What bL21 asks of a nanobody

A glutamine lies on one strand of bacterial large ribosomal subunit protein bL21, a polar side chain in a site rich in valines and leucines. That site was the target for a series of nanobody mutants, each built on the best design so far, called the template. All structures and outcomes here were computed, and none came from an assay.

Target sequence: MYAVVVTGGKQYRVSEGDVVYVEKLNAEVESTIELDNVLVVSKDNGELVVGKPVVEGAKVSAKVLAQGKEKKVIVFKYKRKKDYRKKQGHRQAYTKIQIEKINA

Starting nanobody: EVQLVESGGGLVRAGGSLRLSCAASLRIDPFSISIFGWFRQDPGKEREFVAAIFDPEGFTSYPDSVKGRFTISKDNARNAVYLQMNNLKPEDTAVYYCAVIRINWRTRSVSTYWGQGTQVTVSS

This is the structural model for those sequences.
Amino acid sequence: MYAVVVTGGKQYRVSEGDVVYVEKLNAEVESTIELDNVLVVSKDNGELVVGKPVVEGAKVSAKVLAQGKEKKVIVFKYKRKKDYRKKQGHRQAYTKIQIEKINA
Amino acid sequence: EVQLVESGGGLVRAGGSLRLSCAASLRIDPFSISIFGWFRQDPGKEREFVAAIFDPEGFTSYPDSVKGRFTISKDNARNAVYLQMNNLKPEDTAVYYCAVIRINWRTRSVSTYWGQGTQVTVSS
Repeated sequence: MYAVVVTGGKQYRVSEGDVVYVEKLNAEVESTIELDNVLVVSKDNGELVVGKPVVEGAKVSAKVLAQGKEKKVIVFKYKRKKDYRKKQGHRQAYTKIQIEKINA
Repeated sequence: EVQLVESGGGLVRAGGSLRLSCAASLRIDPFSISIFGWFRQDPGKEREFVAAIFDPEGFTSYPDSVKGRFTISKDNARNAVYLQMNNLKPEDTAVYYCAVIRINWRTRSVSTYWGQGTQVTVSS
């Protein structure tokens, strides 16, 4: 069984027991969170439940394992008014979670 | 607006193969997930899920009845979705529909679009 969830403006395919790095969530390490923007559930029998826009009553519980930042990503940008290339370092904050249960 | 055009259906002997195609004209929307699917329907019955592929993540899903025999794929350059059907059985005889389920997670809207269907007939 898996679910497709949206958090932090991104979509994630998750199964129970998965360790997933998601956009930063304001939750304490070792706490349990619920993700309720469940768009799709694919059951073990192959049944596909698609949300309208979310699957009503579906929730994904997860344990927060860590808070962190990714390595810098160097991005080249052109600025319209100055026509120059600017080098930017960007570290994306993330929350490491472990999926405990998909309740569908 | 989404337009779906199916092709590739026909008559085939049991054990044979067919490849269905679905031209899927989609507007670009960075805030949507799209589920491209194939469904099939016998007369007098509800449509049965056959295969799905999730855009942009690319993972797929199949019921047990077709797993290992059918493969869904997507060609983004051609805006096309394919269903490769191998080792066909008489039980696979149905009208096959291409579908797109578009979920805009920003506006929280869901739209479902269906093609017109293409007949697949598997003779023994």

Numbering runs sequentially along each chain, without an antibody numbering scheme. Edits were always made in the nanobody, whose three binding loops are CDR1, CDR2 and CDR3.

Mutant 1. Leucine in place of each of Ile33 (CDR1), Phe54 and Pro56 (CDR2) was predicted to be highly beneficial for binding. Ile33 had rested on target Gln11, whereas Leu33 reached the hydrophobic Val4, Leu39 and Val40. Position 54 moved from target Val4 to Tyr2, Leu56 only brushed Arg13, and the nanobody's Ile35 and Ile103 gained nonpolar contacts. Better burial of greasy surface may explain the gain, and this became the template.

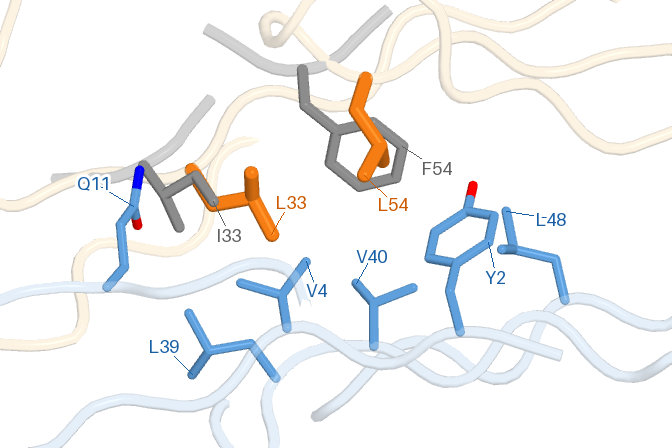
Leucines in place of Ile33 and Phe54 near target Tyr2, Val4, Leu39 and Val40, with old side chains gray, new ones orange and target residues blue. Here and below, any dashes link polar atoms that lie close in one sampled model; the text counts only contacts that most of the models share.

Mutant 2. Alanine in place of Ser32 (CDR1), phenylalanine in place of Leu54 (CDR2) and arginine in place of Val110 (CDR3) were likely a large setback. Arg110 hydrogen-bonded to the backbone of target Val50 and Gly51 but gave up valine's contact with Pro53. Phe54 left target Tyr2 for Val40 and Leu48, while Leu33 and Ile35 lost Val40, perhaps crowded out by the ring. Position 32 also lost its backbone hydrogen bond to target Gln11.

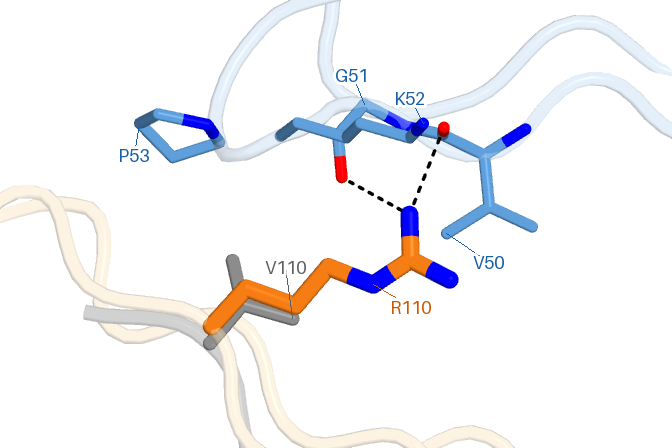
Arginine in place of Val110 beside target Val50, Gly51, Lys52 and Pro53.

Mutant 3. Next came glutamate in place of Leu33 and valine in place of Ile35 in CDR1, with isoleucine in place of Phe59 in CDR2. Predicted verdict: a heavy loss. No reliable binding pose emerged. Leu33 had lain against target Val4, Leu39 and Val40, where burying a charge would probably be costly. The smaller replacements may also have loosened Ile35's hold on target Val40 and Val50, and Phe59's on Tyr2 and Arg13.

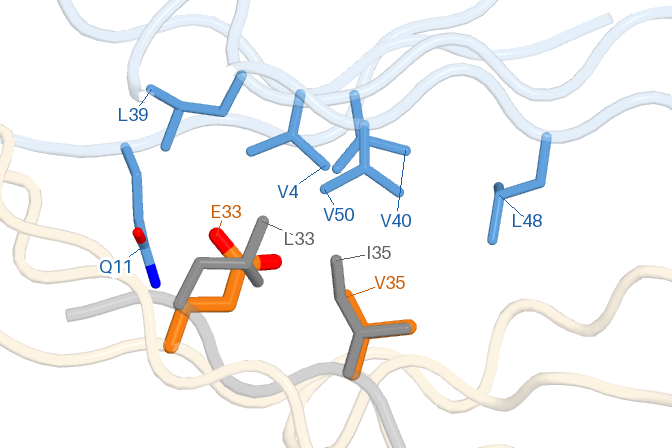
Glutamate in place of Leu33 and valine in place of Ile35, laid onto the template's pose near target Val4, Leu39, Val40 and Val50.

Mutant 4. With alanine in place of Ser32 (CDR1), glycine in place of Phe59 (CDR2), and tyrosine in place of Trp105 and threonine in place of Ser109 (CDR3), predicted binding improved. Tyr105 kept tryptophan's contacts with target Val6 and Leu39, and hydrogen-bonded to the Gly9 backbone instead of Gln11. Ala32 kept the backbone bond to target Gln11, and position 109 stayed off the interface. Gly59 largely let go of target Tyr2 and Arg13, yet Leu56 gained Gln11 and Tyr12, and Glu57 gained a backbone bond to Arg13. Losing the ring may have let CDR2 settle closer. All four edits entered the template.

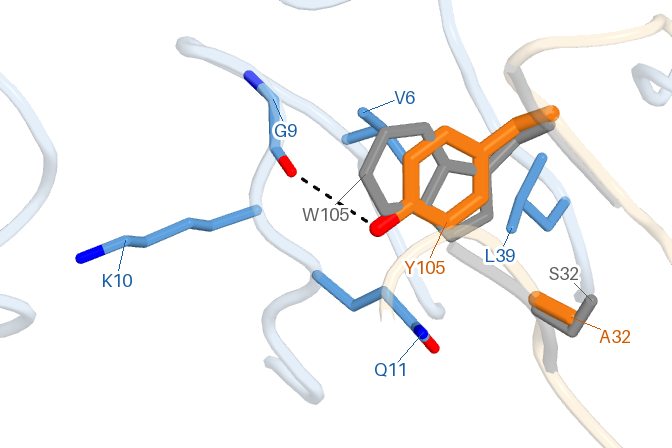
Tyrosine in place of Trp105 and alanine in place of Ser32 near target Val6, Gly9, Gln11 and Leu39.

Mutant 5. Glutamate in place of Ile35 (CDR1), glutamine in place of Leu56 and leucine in place of Thr60 (CDR2), and histidine in place of Val110 (CDR3) were predicted to be severely detrimental. The complex could not be placed with confidence. Three nonpolar contacts had turned polar: Ile35 on target Val40 and Val50, Leu56 on Val4 and Gln11 through Arg13, and Val110 on Lys52 and Pro53. That seems a likelier cause than the edit at Thr60, which had bonded to target Tyr2 through the backbone.

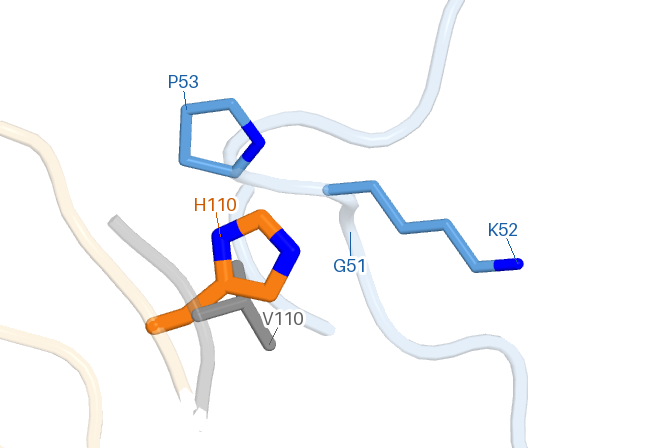
Histidine in place of Val110, laid onto the template's pose beside target Gly51, Lys52 and Pro53.

Mutant 6. Aspartate in place of Glu57 (CDR2) and phenylalanine in place of Tyr105 (CDR3) were likely an improvement. The shorter acid kept the salt bridge to target Arg13 and traded a backbone hydrogen bond for close packing against it. Phe105 lost the bond to target Gly9 but still covered Val6, Gln11 and Leu39, suggesting that the ring mattered more than the hydroxyl. This became the template.

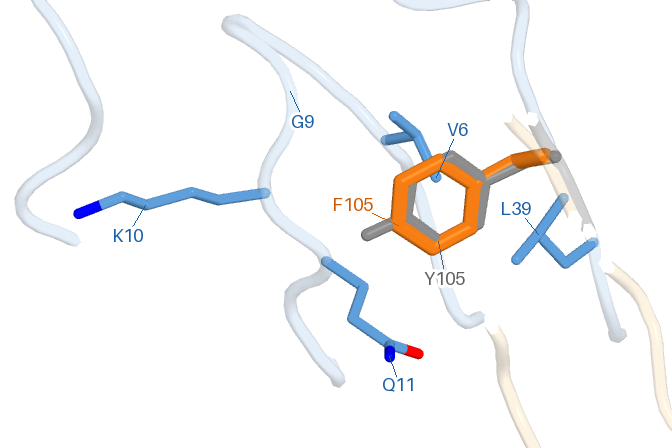
Phenylalanine in place of Tyr105 near target Val6, Gly9, Gln11 and Leu39.

Mutant 7. This one had isoleucine in place of Pro30 and phenylalanine in place of Leu33 in CDR1, plus tyrosine in place of Leu54 and histidine in place of Ser61 in CDR2. Computed verdict: a large loss, with no trustworthy pose. Pro30 had only grazed target Gln11, but Leu33 had filled the Val4 and Leu39 patch, Leu54 had touched Tyr2, and Ser61 had hydrogen-bonded to Ser42. Three new rings may have been too bulky together.

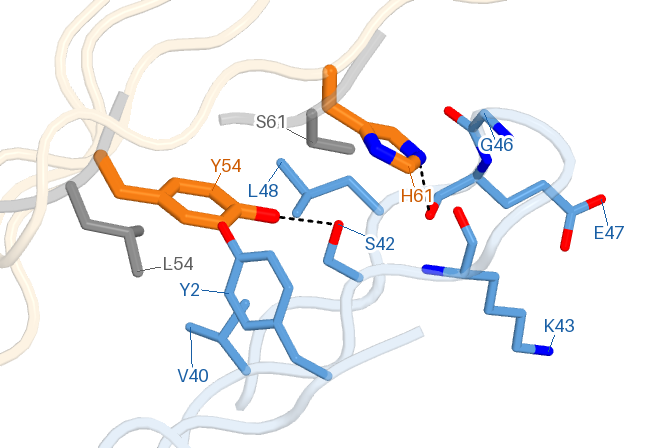
Histidine in place of Ser61 and tyrosine in place of Leu54 near target Tyr2, Val40, Ser42 and Leu48.

Mutant 8. With glutamate in place of Pro30 (CDR1) and leucine in place of both Ile103 and Phe105 (CDR3), modelled binding deteriorated. Glu30 found no lasting partner, while Leu103 kept target Leu39, Val50 and Pro53 and added Gly51. Leu105 left target Gln11 for Pro53, Ala32 lost its bond to Gln11, and Ile35 and Leu56 each lost a valine contact. An aromatic ring at 105 may support this region better.

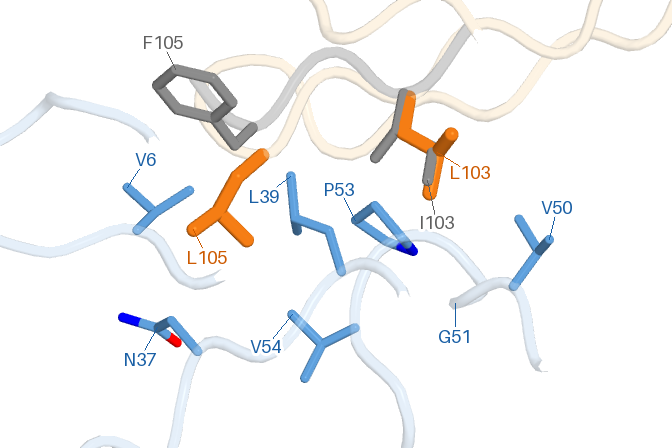
Leucines in place of Ile103 and Phe105 near target Val6, Leu39, Val50 and Pro53.

Mutant 9. Serine in place of Ala32 and isoleucine in place of Leu33 (CDR1), glutamate in place of Asp57 (CDR2) and leucine in place of Arg108 (CDR3) were predicted to be strongly detrimental. Ser32 lost the backbone bond to target Gln11, Ile33 missed Val40, and Glu57 had a backbone bond to Arg13 but no salt bridge. Leu108 touched target Pro53 as arginine had. Ser32 and Glu57 had both served in earlier templates, so the combination may have mattered.

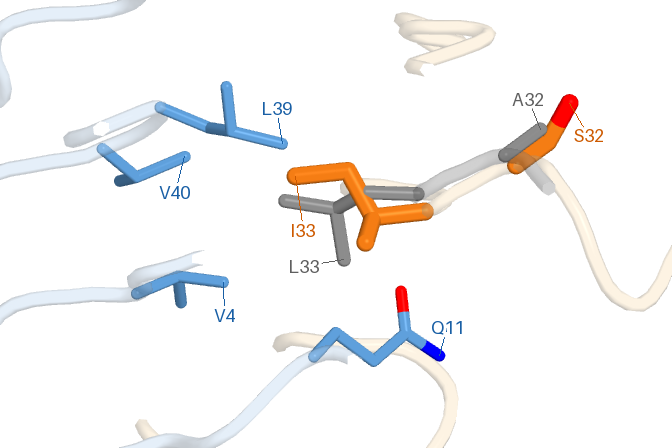
Isoleucine in place of Leu33 and serine in place of Ala32 near target Val4, Gln11, Leu39 and Val40.

Mutant 10. Isoleucine in place of Leu33 (CDR1) and phenylalanine in place of Gly59 (CDR2) were likely a setback. Isoleucine, which branches nearer the backbone, again fell short of target Val40. Phe59 restored contact with target Tyr2 and Arg13, and Leu54 and Ser61 gained contacts, but Leu56 lost Val4 and Arg13, and Thr60 lost its bond to Tyr2. The ring seemed to compete with its own neighbours.

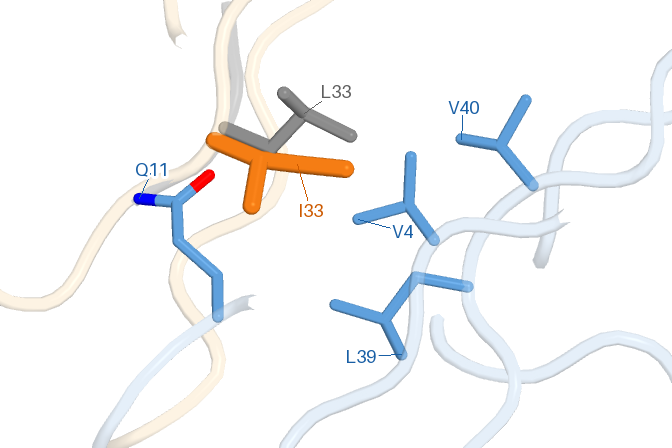
Isoleucine in place of Leu33 among target Val4, Gln11, Leu39 and Val40.

Mutant 11. The edits were glycine in place of Leu56 (CDR2) and serine in place of Arg108 (CDR3). Predicted verdict: a steep loss. Leu56 had spanned target Val4, Gln11, Tyr12 and Arg13, and glycine held none of them steadily. Ser108 still touched target Pro53, so the missing leucine was the likelier cause.

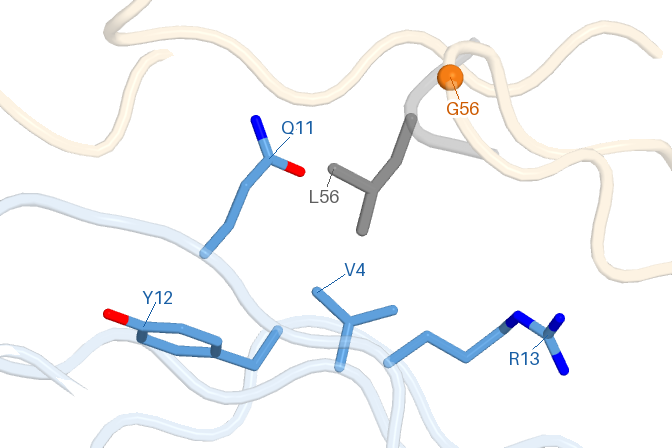
Glycine in place of Leu56 near target Val4, Gln11, Tyr12 and Arg13.

Mutant 12. With serine in place of Phe31 (CDR1) and phenylalanine in place of Ser61 (CDR2), expected binding deteriorated sharply. Position 31 lost only a glancing contact with target Gly9. Phe61 lay against target Tyr2, Ser42 and Leu48 but could not make serine's hydrogen bond to Ser42. Thr60's bond to target Tyr2, framework Lys67's bond to Asp44 and Leu56's contact with Tyr12 also went, as though the ring had pried this edge open.

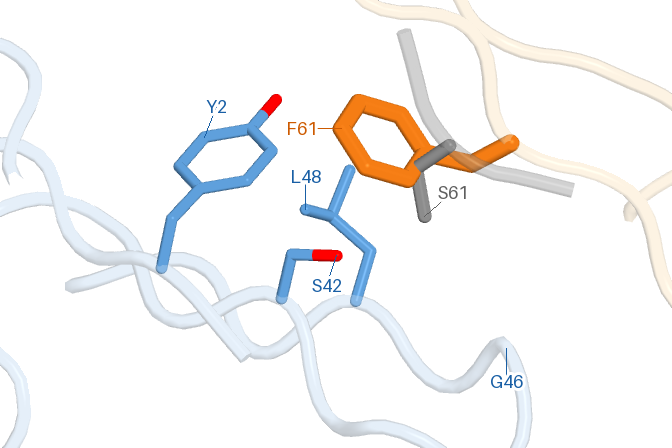
Phenylalanine in place of Ser61 near target Tyr2, Ser42 and Leu48.

Mutant 13. Glycine in place of Thr60 (CDR2), with tryptophan in place of Ile103 and asparagine in place of Phe105 (CDR3), was predicted to be very detrimental. No convincing pose was found. Tryptophan may have overfilled Ile103's space on target Leu39, Val50 and Pro53, while asparagine offered little nonpolar surface to Val6 and Leu39. Glycine might also have loosened the backbone that bonded to target Tyr2.

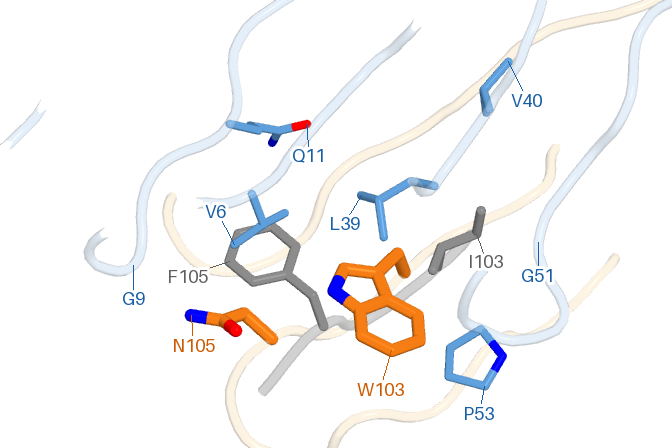
Tryptophan in place of Ile103 and asparagine in place of Phe105, laid onto the template's pose near target Val6, Leu39 and Pro53.

Mutant 14. Alanine in place of both Phe31 and Leu33 (CDR1) and proline in place of Gly59 (CDR2) were likely a major setback, leaving the pose uncertain. Positions 31 and 59 had scarcely met the target, though either could have shaped its loop. Alanine was probably too short to replace Leu33 across target Val4, Gln11, Leu39 and Val40.

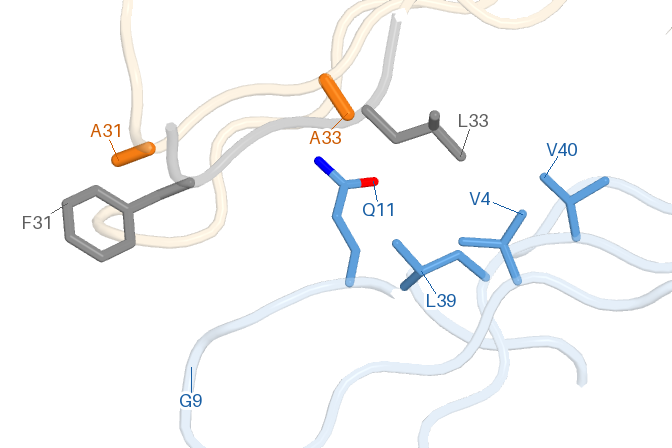
Alanines in place of Leu33 and Phe31, laid onto the template's pose near target Val4, Gly9, Leu39 and Val40.

Mutant 15. Then came proline in place of Leu33 (CDR1) and lysine in place of Leu56 (CDR2). Computed verdict: a large loss, without a dependable pose. Both leucines had covered target Val4 and Gln11. Proline lacks leucine's reach, and lysine would have brought a positive charge next to target Arg13, so either could have been responsible.

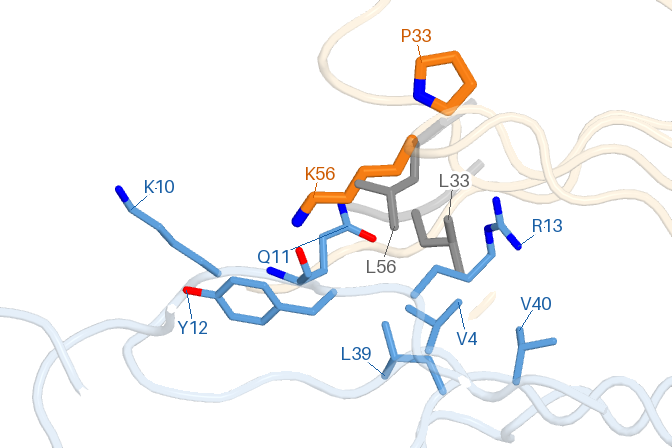
Proline in place of Leu33 and lysine in place of Leu56, laid onto the template's pose near target Val4, Gln11 and Arg13.

Mutant 16. With phenylalanine in place of both Leu33 and Ile35 (CDR1) and threonine in place of Ala52 (CDR2), predicted binding deteriorated. Phe33 kept leucine's partners, Phe35 swapped target Val40 for Leu48, and Thr52 pressed on Leu48, which alanine had only skimmed. Despite some new contacts elsewhere, Leu56 lost target Val4 and Arg13, and Thr60 lost its bond to Tyr2. The added bulk may have nudged CDR2 out of position.

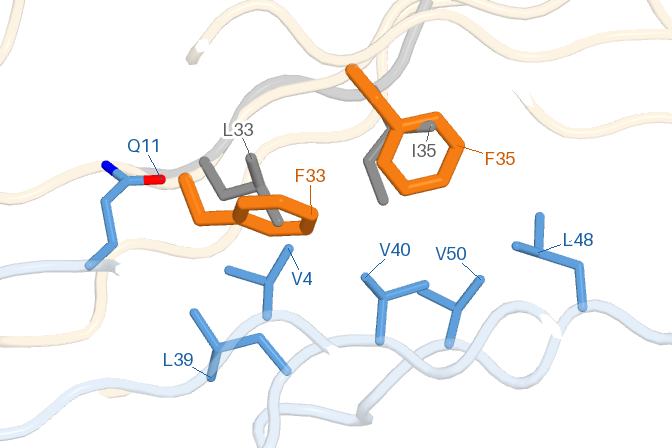
Phenylalanines in place of Leu33 and Ile35 near target Val4, Val40, Leu48 and Val50.

The best design overall was mutant 6, which also carried the edits of mutants 1 and 4. It had a confidently modelled interface and was predicted to bind far better than the start.

Final nanobody: EVQLVESGGGLVRAGGSLRLSCAASLRIDPFALSIFGWFRQDPGKEREFVAAILDLDGGTSYPDSVKGRFTISKDNARNAVYLQMNNLKPEDTAVYYCAVIRINFRTRTVSTYWGQGTQVTVSS

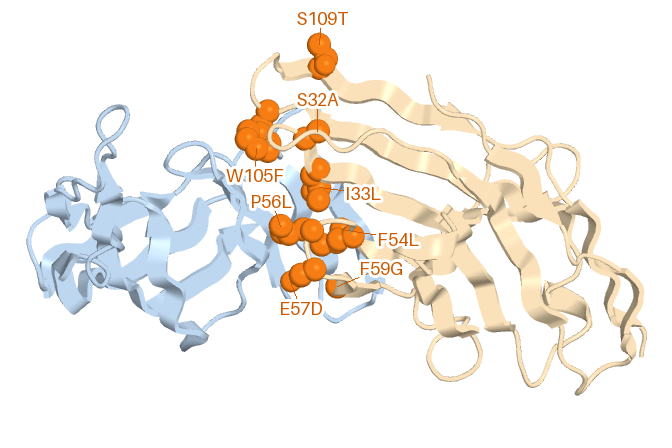
The final complex, with the target pale blue, the nanobody pale orange and side chains that differ from the start as orange spheres.

Every mutant combined edits, so preferences at single positions remain inferences. The predictions favored medium-sized aliphatic side chains over the target's hydrophobic strands: Leu33 on Val4, Leu39 and Val40, Ile35 on Val40 and Val50, Leu54 on Tyr2, and Leu56 across Val4 and Gln11 through Arg13. In CDR3 they favored Ile103 and Val110 around target Pro53, and a phenylalanine ring at 105 over Val6, Gln11 and Leu39.

Among polar contacts, they favored Asp57 paired with target Arg13, a small Ser61 bonded to Ser42, and backbone bonds from Ala32 to Gln11 and Thr60 to Tyr2, with glycine at 59 apparently leaving CDR2 room. They argued against charged, polar or tiny residues at the hydrophobic positions, and against rings at 54, 59 or 61, where fresh contacts tended to come at a neighbour's expense.